# Designing a minibinder against a fungal N-acetyltransferase domain

A tryptophan on one of the target's β-strands lay between a strand and a helix of the starting binder and was touched by both. The target was an N-acetyltransferase domain-containing protein from leotiomyceta, and the binder had 64 residues. All structures and effects here came from comparing computed models, not from measurement.

Target: MTNFEIQHCTEEDIPRVFELVSLSFGHDHEYMDAIFPHHDTPAGRKAGSERLLKSFHEDQHGVFLKLVETKSEKIVAAAKWNIYNGGPVPQQPELDGDYWQTEDDKEFAKGMFKEFFTARQRLIEETEAHLAEWELGEHW

Starting binder: QNLEGVRIDLEDVAPPGMSPAEQERHLAAFIKRVIREELGEELSDEEARRLVEGMVRRALRSVS

The two are predicted to dock like this:
Amino acid sequence: MTNFEIQHCTEEDIPRVFELVSLSFGHDHEYMDAIFPHHDTPAGRKAGSERLLKSFHEDQHGVFLKLVETKSEKIVAAAKWNIYNGGPVPQQPELDGDYWQTEDDKEFAKGMFKEFFTARQRLIEETEAHLAEWELGEHW
Amino acid sequence: QNLEGVRIDLEDVAPPGMSPAEQERHLAAFIKRVIREELGEELSDEEARRLVEGMVRRALRSVS
Repeated sequence: MTNFEIQHCTEEDIPRVFELVSLSFGHDHEYMDAIFPHHDTPAGRKAGSERLLKSFHEDQHGVFLKLVETKSEKIVAAAKWNIYNGGPVPQQPELDGDYWQTEDDKEFAKGMFKEFFTARQRLIEETEAHLAEWELGEHW
Repeated sequence: QNLEGVRIDLEDVAPPGMSPAEQERHLAAFIKRVIREELGEELSDEEARRLVEGMVRRALRSVS
């Protein structure tokens, strides 16, 4: 029988977490390509992992979890779960850093990030009832 | 633990613009794919959904 465990990530897991993020978006994802340049190459994965590691240490709303197959110890899923308890969703810091080859690429990525985060914030604030469904399903 | 007003968002593995329910379905499908490709096992839709639900519950407990 295949068994899985849910565990908190450690910082040593972050390279694998980023690999899974890269794989989950698949090919030709304009958002992923803009935000994490060359994420499907070894150098780009290294750079993306370093950015994710910063989030791992600094984002107090983020809970990094992994799904581990117990026999092989392989991480087969991982995600950053953002939990906003009772207050408005915080404004996301502007996208920044030395990860883009040109200033045009950086400005494009910043614009797209801001647009998509604004839309995501609206969806999060409008979609509260999911937790209530959950609680009803878990009662014994 | 007070769950009123708690909001959850799966940032890293879902395309932008998905509701929380859509994000969970996306992650469940992704889990099935990774498990098939790396472990050679075929997980049912229900099993994958339960794993994602477990992850959400674990995330909620970690902030209480």

The binder's strand paired with the target's strand around that tryptophan, W81, and its two helices covered neighbouring hydrophobic surface. Each step made replacements in the reference, the best design up to that point, and was compared with it.

## E to S at position 24, F to T at 30, M to V at 55, R to S at 58

Binder E24 had hydrogen-bonded to target H130, and F30 had covered target L20, L23 and S24. M55 and R58 both lay on target I6 and L65. The variant was flagged as probably looser than the reference. Binder S24 found target W134 and L136, but the other three shorter side chains gave up packing, a plausible cost.

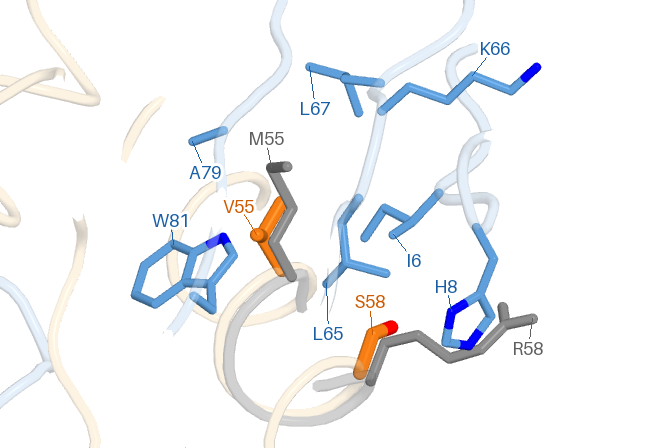
M to V at 55 and R to S at 58 near target I6, L65 and W81, with old side chains gray, new ones orange and target residues blue. Here and below, any dashes link polar atoms that lie close in one sampled model; some don't hold up in repeat predictions, and the text doesn't count them.

## I to T at position 35

I35, in the first helix, had rested on target F4 and V76. The mutant was expected to bind more avidly and became the reference. Threonine only grazed those residues, while binder L39 gained target K74. The smaller side chain may have let the helix settle, though the contacts gave no clear explanation.

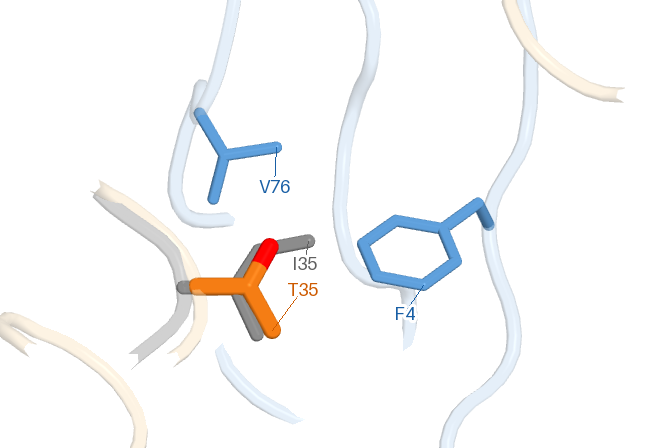
I to T at 35 beside target F4 and V76.

## R to K at position 7, R to E at 58

R7, on the binder's strand, had touched target Y84, I124 and E125, and R58 had bonded to target I6 and H8. Predicted affinity was unaltered, so the reference stayed. K7 added a salt bridge to target E125, while E58 lost the bond to I6. The effects were either small or offsetting.

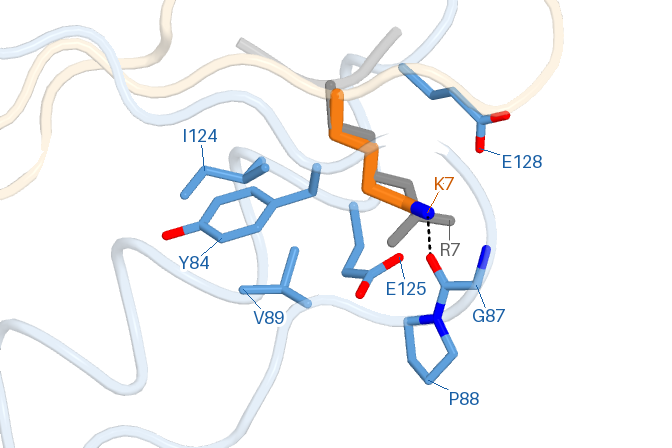
R to K at 7 near target Y84, G87 and E125.

## L to E at position 39

L39, in the first helix, had leaned on target E69, K74 and V76. This replacement was marked as probably weakening binding. Glutamate bonded to target S72 but left K74 and V76 and put a negative charge near E69. Both lost packing and repulsion may have counted.

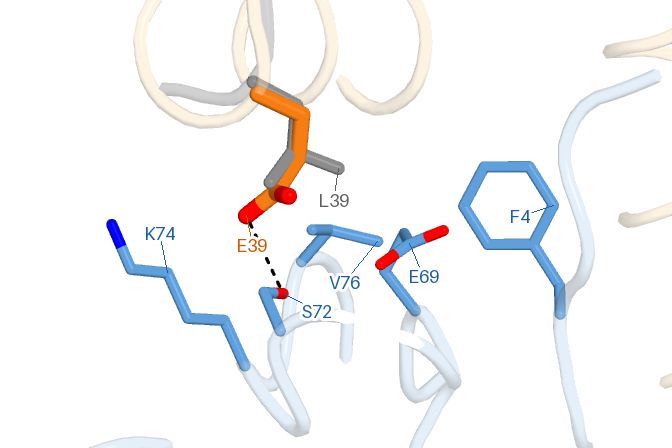
L to E at 39 near target E69, S72 and V76.

## G to H at position 5, L to V at 10, M to V at 18, M to V at 55

Binder G5 and M18 had only brushed the target. L10 had touched target A79 and W81, and M55 had touched I6, L65 and W81. The mutant was predicted to bind less avidly. The binder shifted and V10 lost A79, perhaps because valine had too little reach, but no replacement was isolated.

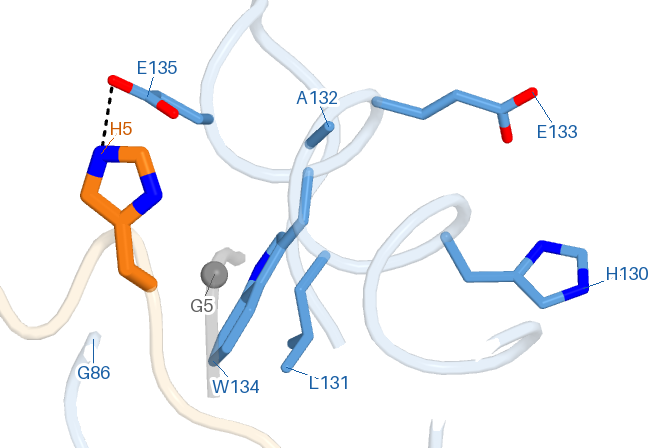
G to H at 5 near target G86 and L131.

## Q to H at position 1, V to I at 6

Binder Q1 had no steady partner, and V6 had touched target I83. Modelled affinity remained in the same class, and neither replacement was kept. Both new residues made only glancing contacts, suggesting that these side chains contributed little.

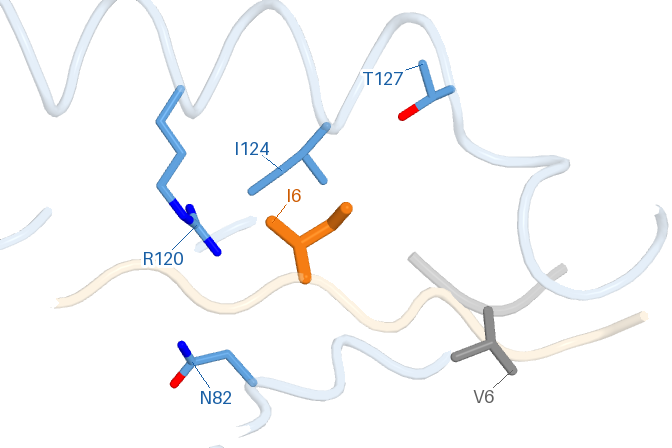
V to I at 6 near target I124 and T127, with the old binder laid onto the new pose.

## L to Q at position 39

The leucine lying on target E69, K74 and V76 was now exchanged for a neutral amide. Binding was judged probably looser. Glutamine retained only E69, and the binder shifted. Repulsion alone therefore seemed insufficient to explain the glutamate result: the position appeared to favor a nonpolar side chain.

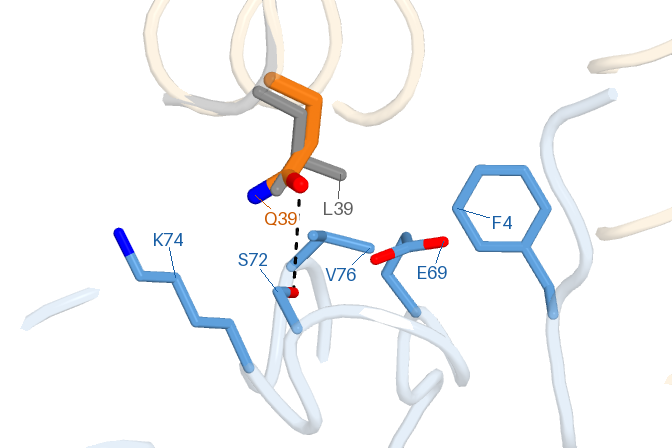
L to Q at 39 near target E69, K74 and V76.

## I to L at position 8, E to Q at 11, D to Y at 12, T to I at 35

Binder I8 had touched target W81, E11 had made backbone bonds and a salt bridge with K80, D12 had touched V21, and T35 had grazed F4 and V76. The mutant was expected to bind far less avidly. It docked differently, with Y12 pairing with target N82 and Y84. Loss of the original strand register was a likely cause.

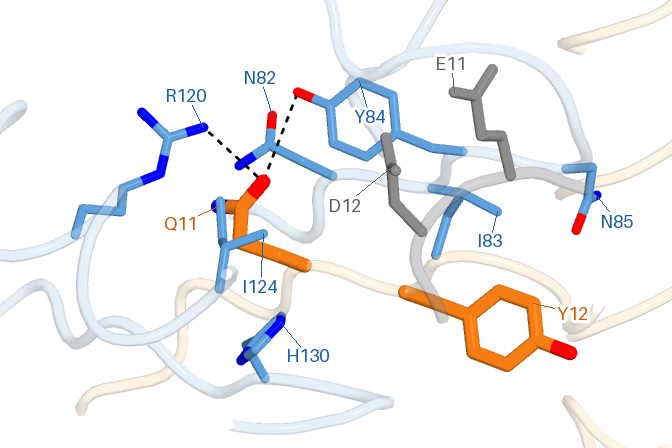
E to Q at 11 and D to Y at 12 near target N82, Y84 and R120, with the old binder laid onto the new pose.

## F to Y at position 30, M to Y at 55

F30, in the first helix, had covered target L20, L23 and S24. M55, in the second, had lain among I6, L65 and W81. Predicted affinity was severely compromised, although both tyrosines hydrogen-bonded to the target's backbone. Those bonds may not have repaid the burial of hydroxyls and extra bulk in nonpolar sites.

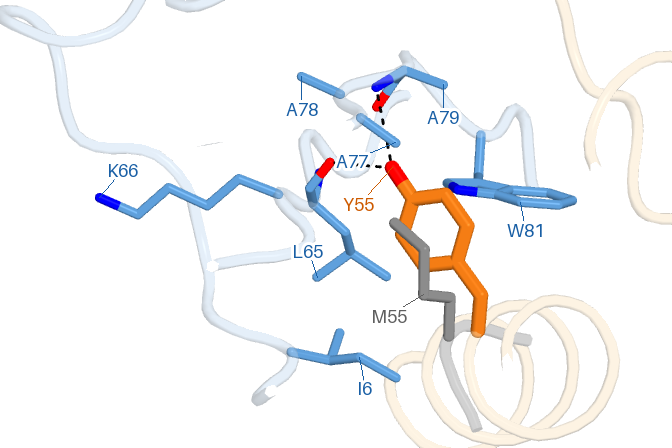
M to Y at 55 among target L65, A79 and W81.

## R to K at position 7, V to R at 34, G to A at 54, V to K at 56

Binder R7 had touched target Y84, I124 and E125, and V34 had touched L20 and V76. G54 had grazed target I6, and V56 had rested on W81. The variant was flagged as probably tighter, and all four replacements entered the reference.

R34 kept the packing and bonded to the backbone of target I75 and V76, despite the like charge of R16 nearby. K7 again bridged to target E125, K56 stayed on W81, and A54 may have steadied the helix. Credit could not be divided, though K7 had brought no net gain when paired with E58.

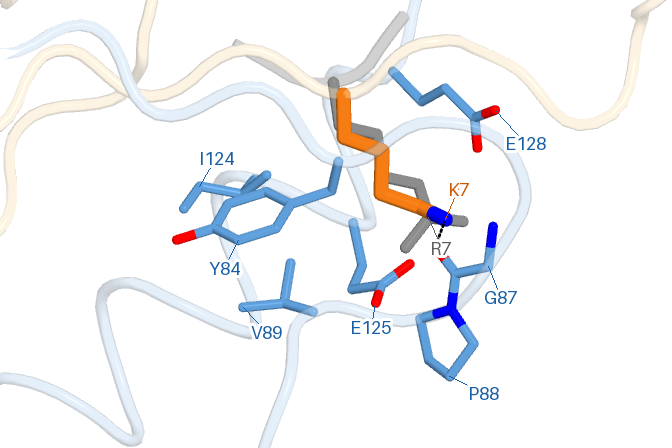
R to K at 7 beside target Y84, E125 and E128.

## L to F at position 43, R to F at 58

L43, between the helices, had touched target F4, and R58 had lain on I6 and L65. The mutant was computed to bind less avidly. The rings kept these partners and F58 added target H8, but binder S62 lost its bond to H8 and K7 lost its salt bridge. Rigid rings may have disturbed the wider fit.

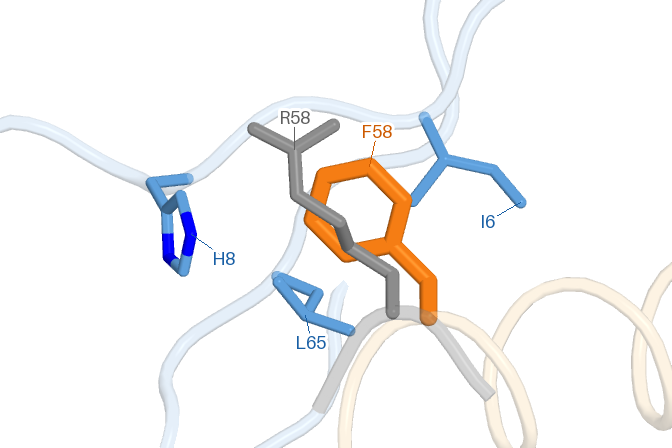
R to F at 58 near target I6, H8 and L65.

## R to N at position 57

R57, in the second helix, had no steady contact in the reference. Predicted affinity was unaltered, and arginine was retained. Asparagine merely skimmed target W134, consistent with a peripheral position.

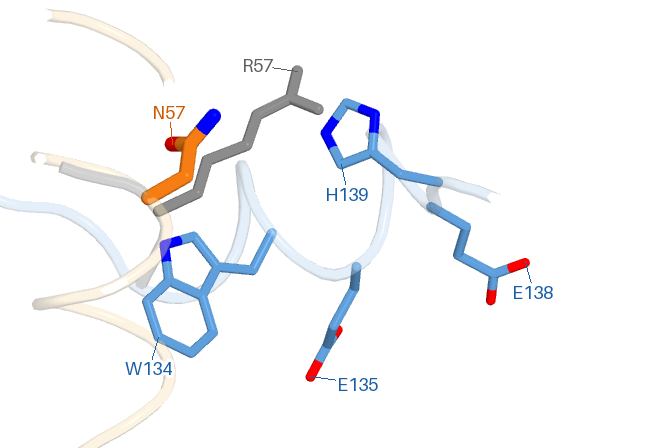
R to N at 57 near target W134 and E138.

## I to Y at position 31

I31, in the first helix, had sat against target L67 and A77. The replacement was marked as probably much looser. Tyrosine touched the same pair, but binder L43 lost target F4 and hydrogen bonds elsewhere disappeared. The ring was presumably too large for the space.

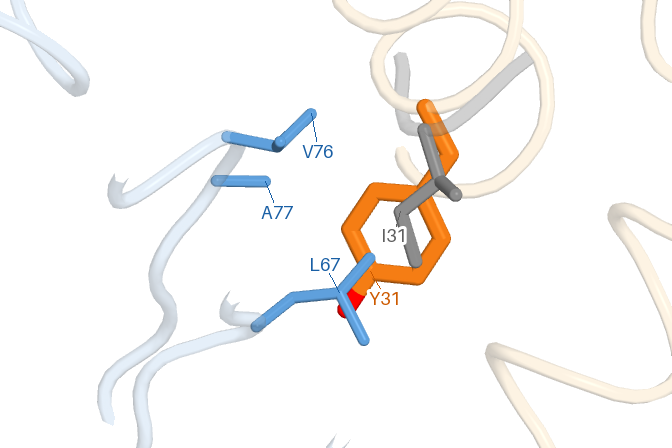
I to Y at 31 against target L67 and A77.

## D to M at position 12, E to M at 38, R to H at 58, L to D at 60

Binder D12 had touched target A79, E38 had bridged to K74, R58 had lain on I6 and L65, and L60 had covered I83. Far less avid binding was predicted. M12 reached target L52, F64 and K80, but M38 gave up the salt bridge and D60 largely left I83. These losses may have outweighed the new packing.

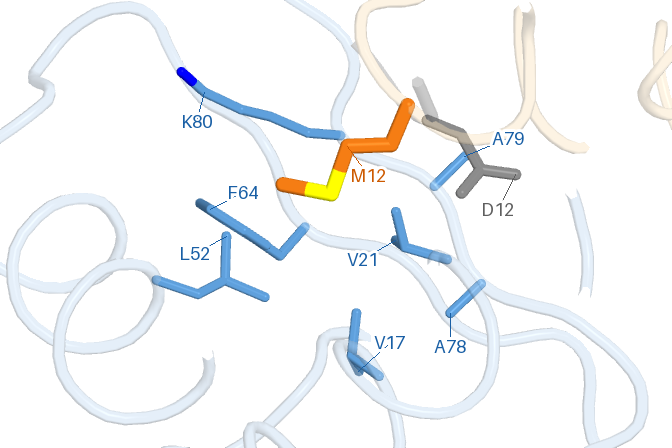
D to M at 12 near target L52, F64 and K80.

## E to D at position 38, K to Q at 56, R to K at 58, A to N at 59

Binder E38 had bonded to target K74, K56 had touched W81, R58 had touched I6 and L65, and A59 had fitted against V63 and W81. Modelled affinity fell sharply. The binder docked differently, with all four original contact sets gone. Asparagine may have crowded alanine's small nonpolar site, but it was not tested alone.

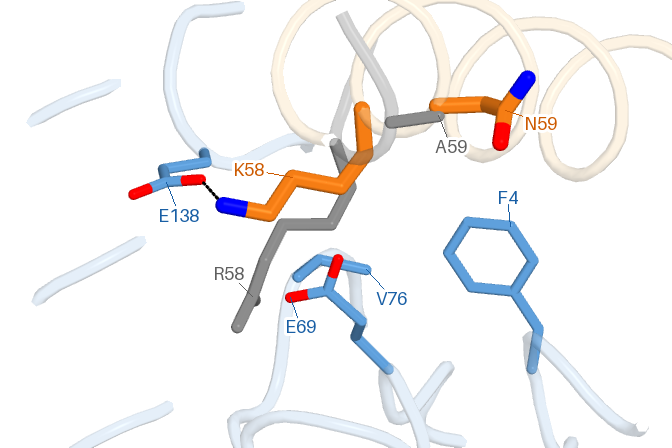
R to K at 58 and A to N at 59 near target F4 and V76, with the old binder laid onto the new pose.

## S to L at position 19, F to Y at 30, E to K at 38, E to A at 53

Binder S19 had grazed target L123, F30 had covered L23, S24 and A77, E38 had bridged to K74, and E53 had no steady partner. The variant was judged probably looser. L19 settled on L123, but Y30 lost L23 and K38 scarcely met K74. Reversing the charge in a salt bridge was a plausible contributor.

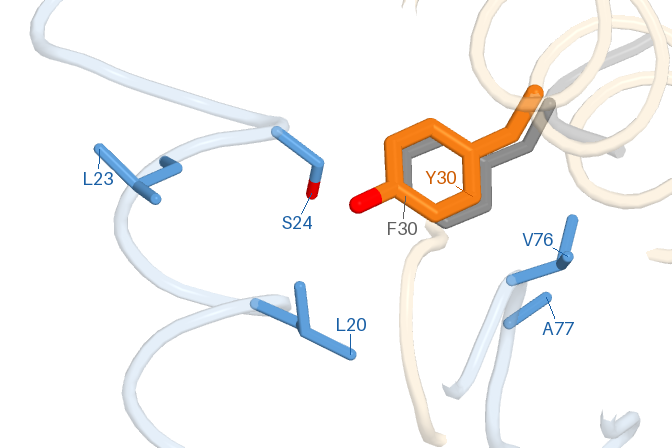
F to Y at 30 near target L23, S24 and A77.

## D to F at position 12, S to P at 19

In the loop after the binder's strand, D12 had touched target A79 and S19 had grazed L123. The mutant was expected to bind more avidly and became the reference. F12 reached target V21, F36, L52 and K80, and P19 rested on L123, while K7 lost its salt bridge.

Filling a largely nonpolar pocket and stiffening the loop could both have helped. The earlier tyrosine and methionine at 12 had each come with three other replacements, so they offered no clean comparison.

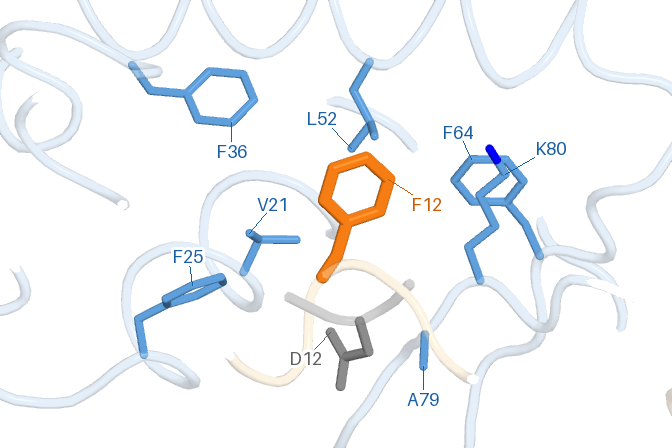
D to F at 12 among target V21, F36, L52 and K80.

## What the target wanted from a binder

The best design carried K7, F12, P19, R34, T35, A54 and K56. It had a confidently modelled interface and was predicted to bind far better than the start.

Final binder: QNLEGVKIDLEFVAPPGMPPAEQERHLAAFIKRRTREELGEELSDEEARRLVEAMKRRALRSVS

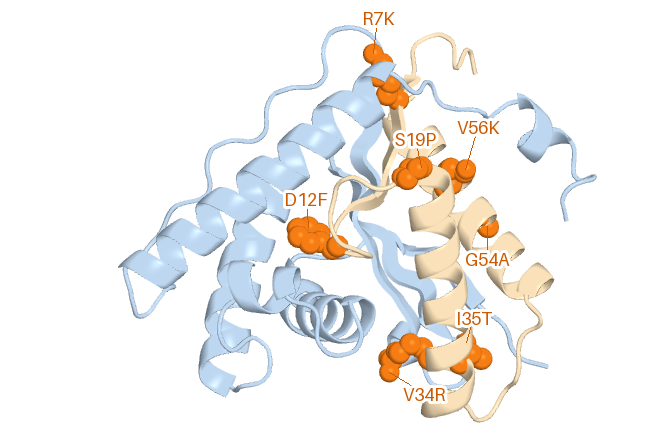
The final complex, with the target pale blue, the binder pale orange and side chains differing from the start as orange spheres.

The predictions favored a binder strand paired through positions 7, 9 and 11 with target Y84, N82 and K80, with D9 and E11 bridging to target R120 and K80. Binder I8, L10, M55 and A59 supplied nonpolar surface around target W81, and L60 covered I83. In the loop, they favored F12 in its pocket together with P19.

Single replacements gave the firmest guidance: isoleucine over tyrosine at 31, threonine over isoleucine at 35, leucine over polar residues at 39, and some freedom at 57. Grouped replacements more tentatively favored phenylalanine at 30, arginine at 34 and glutamate at 38, facing target K74. The changes to avoid were those that shortened packed side chains, forced tyrosine into snug sites or upset the strand register, since new hydrogen bonds often failed to make up for them.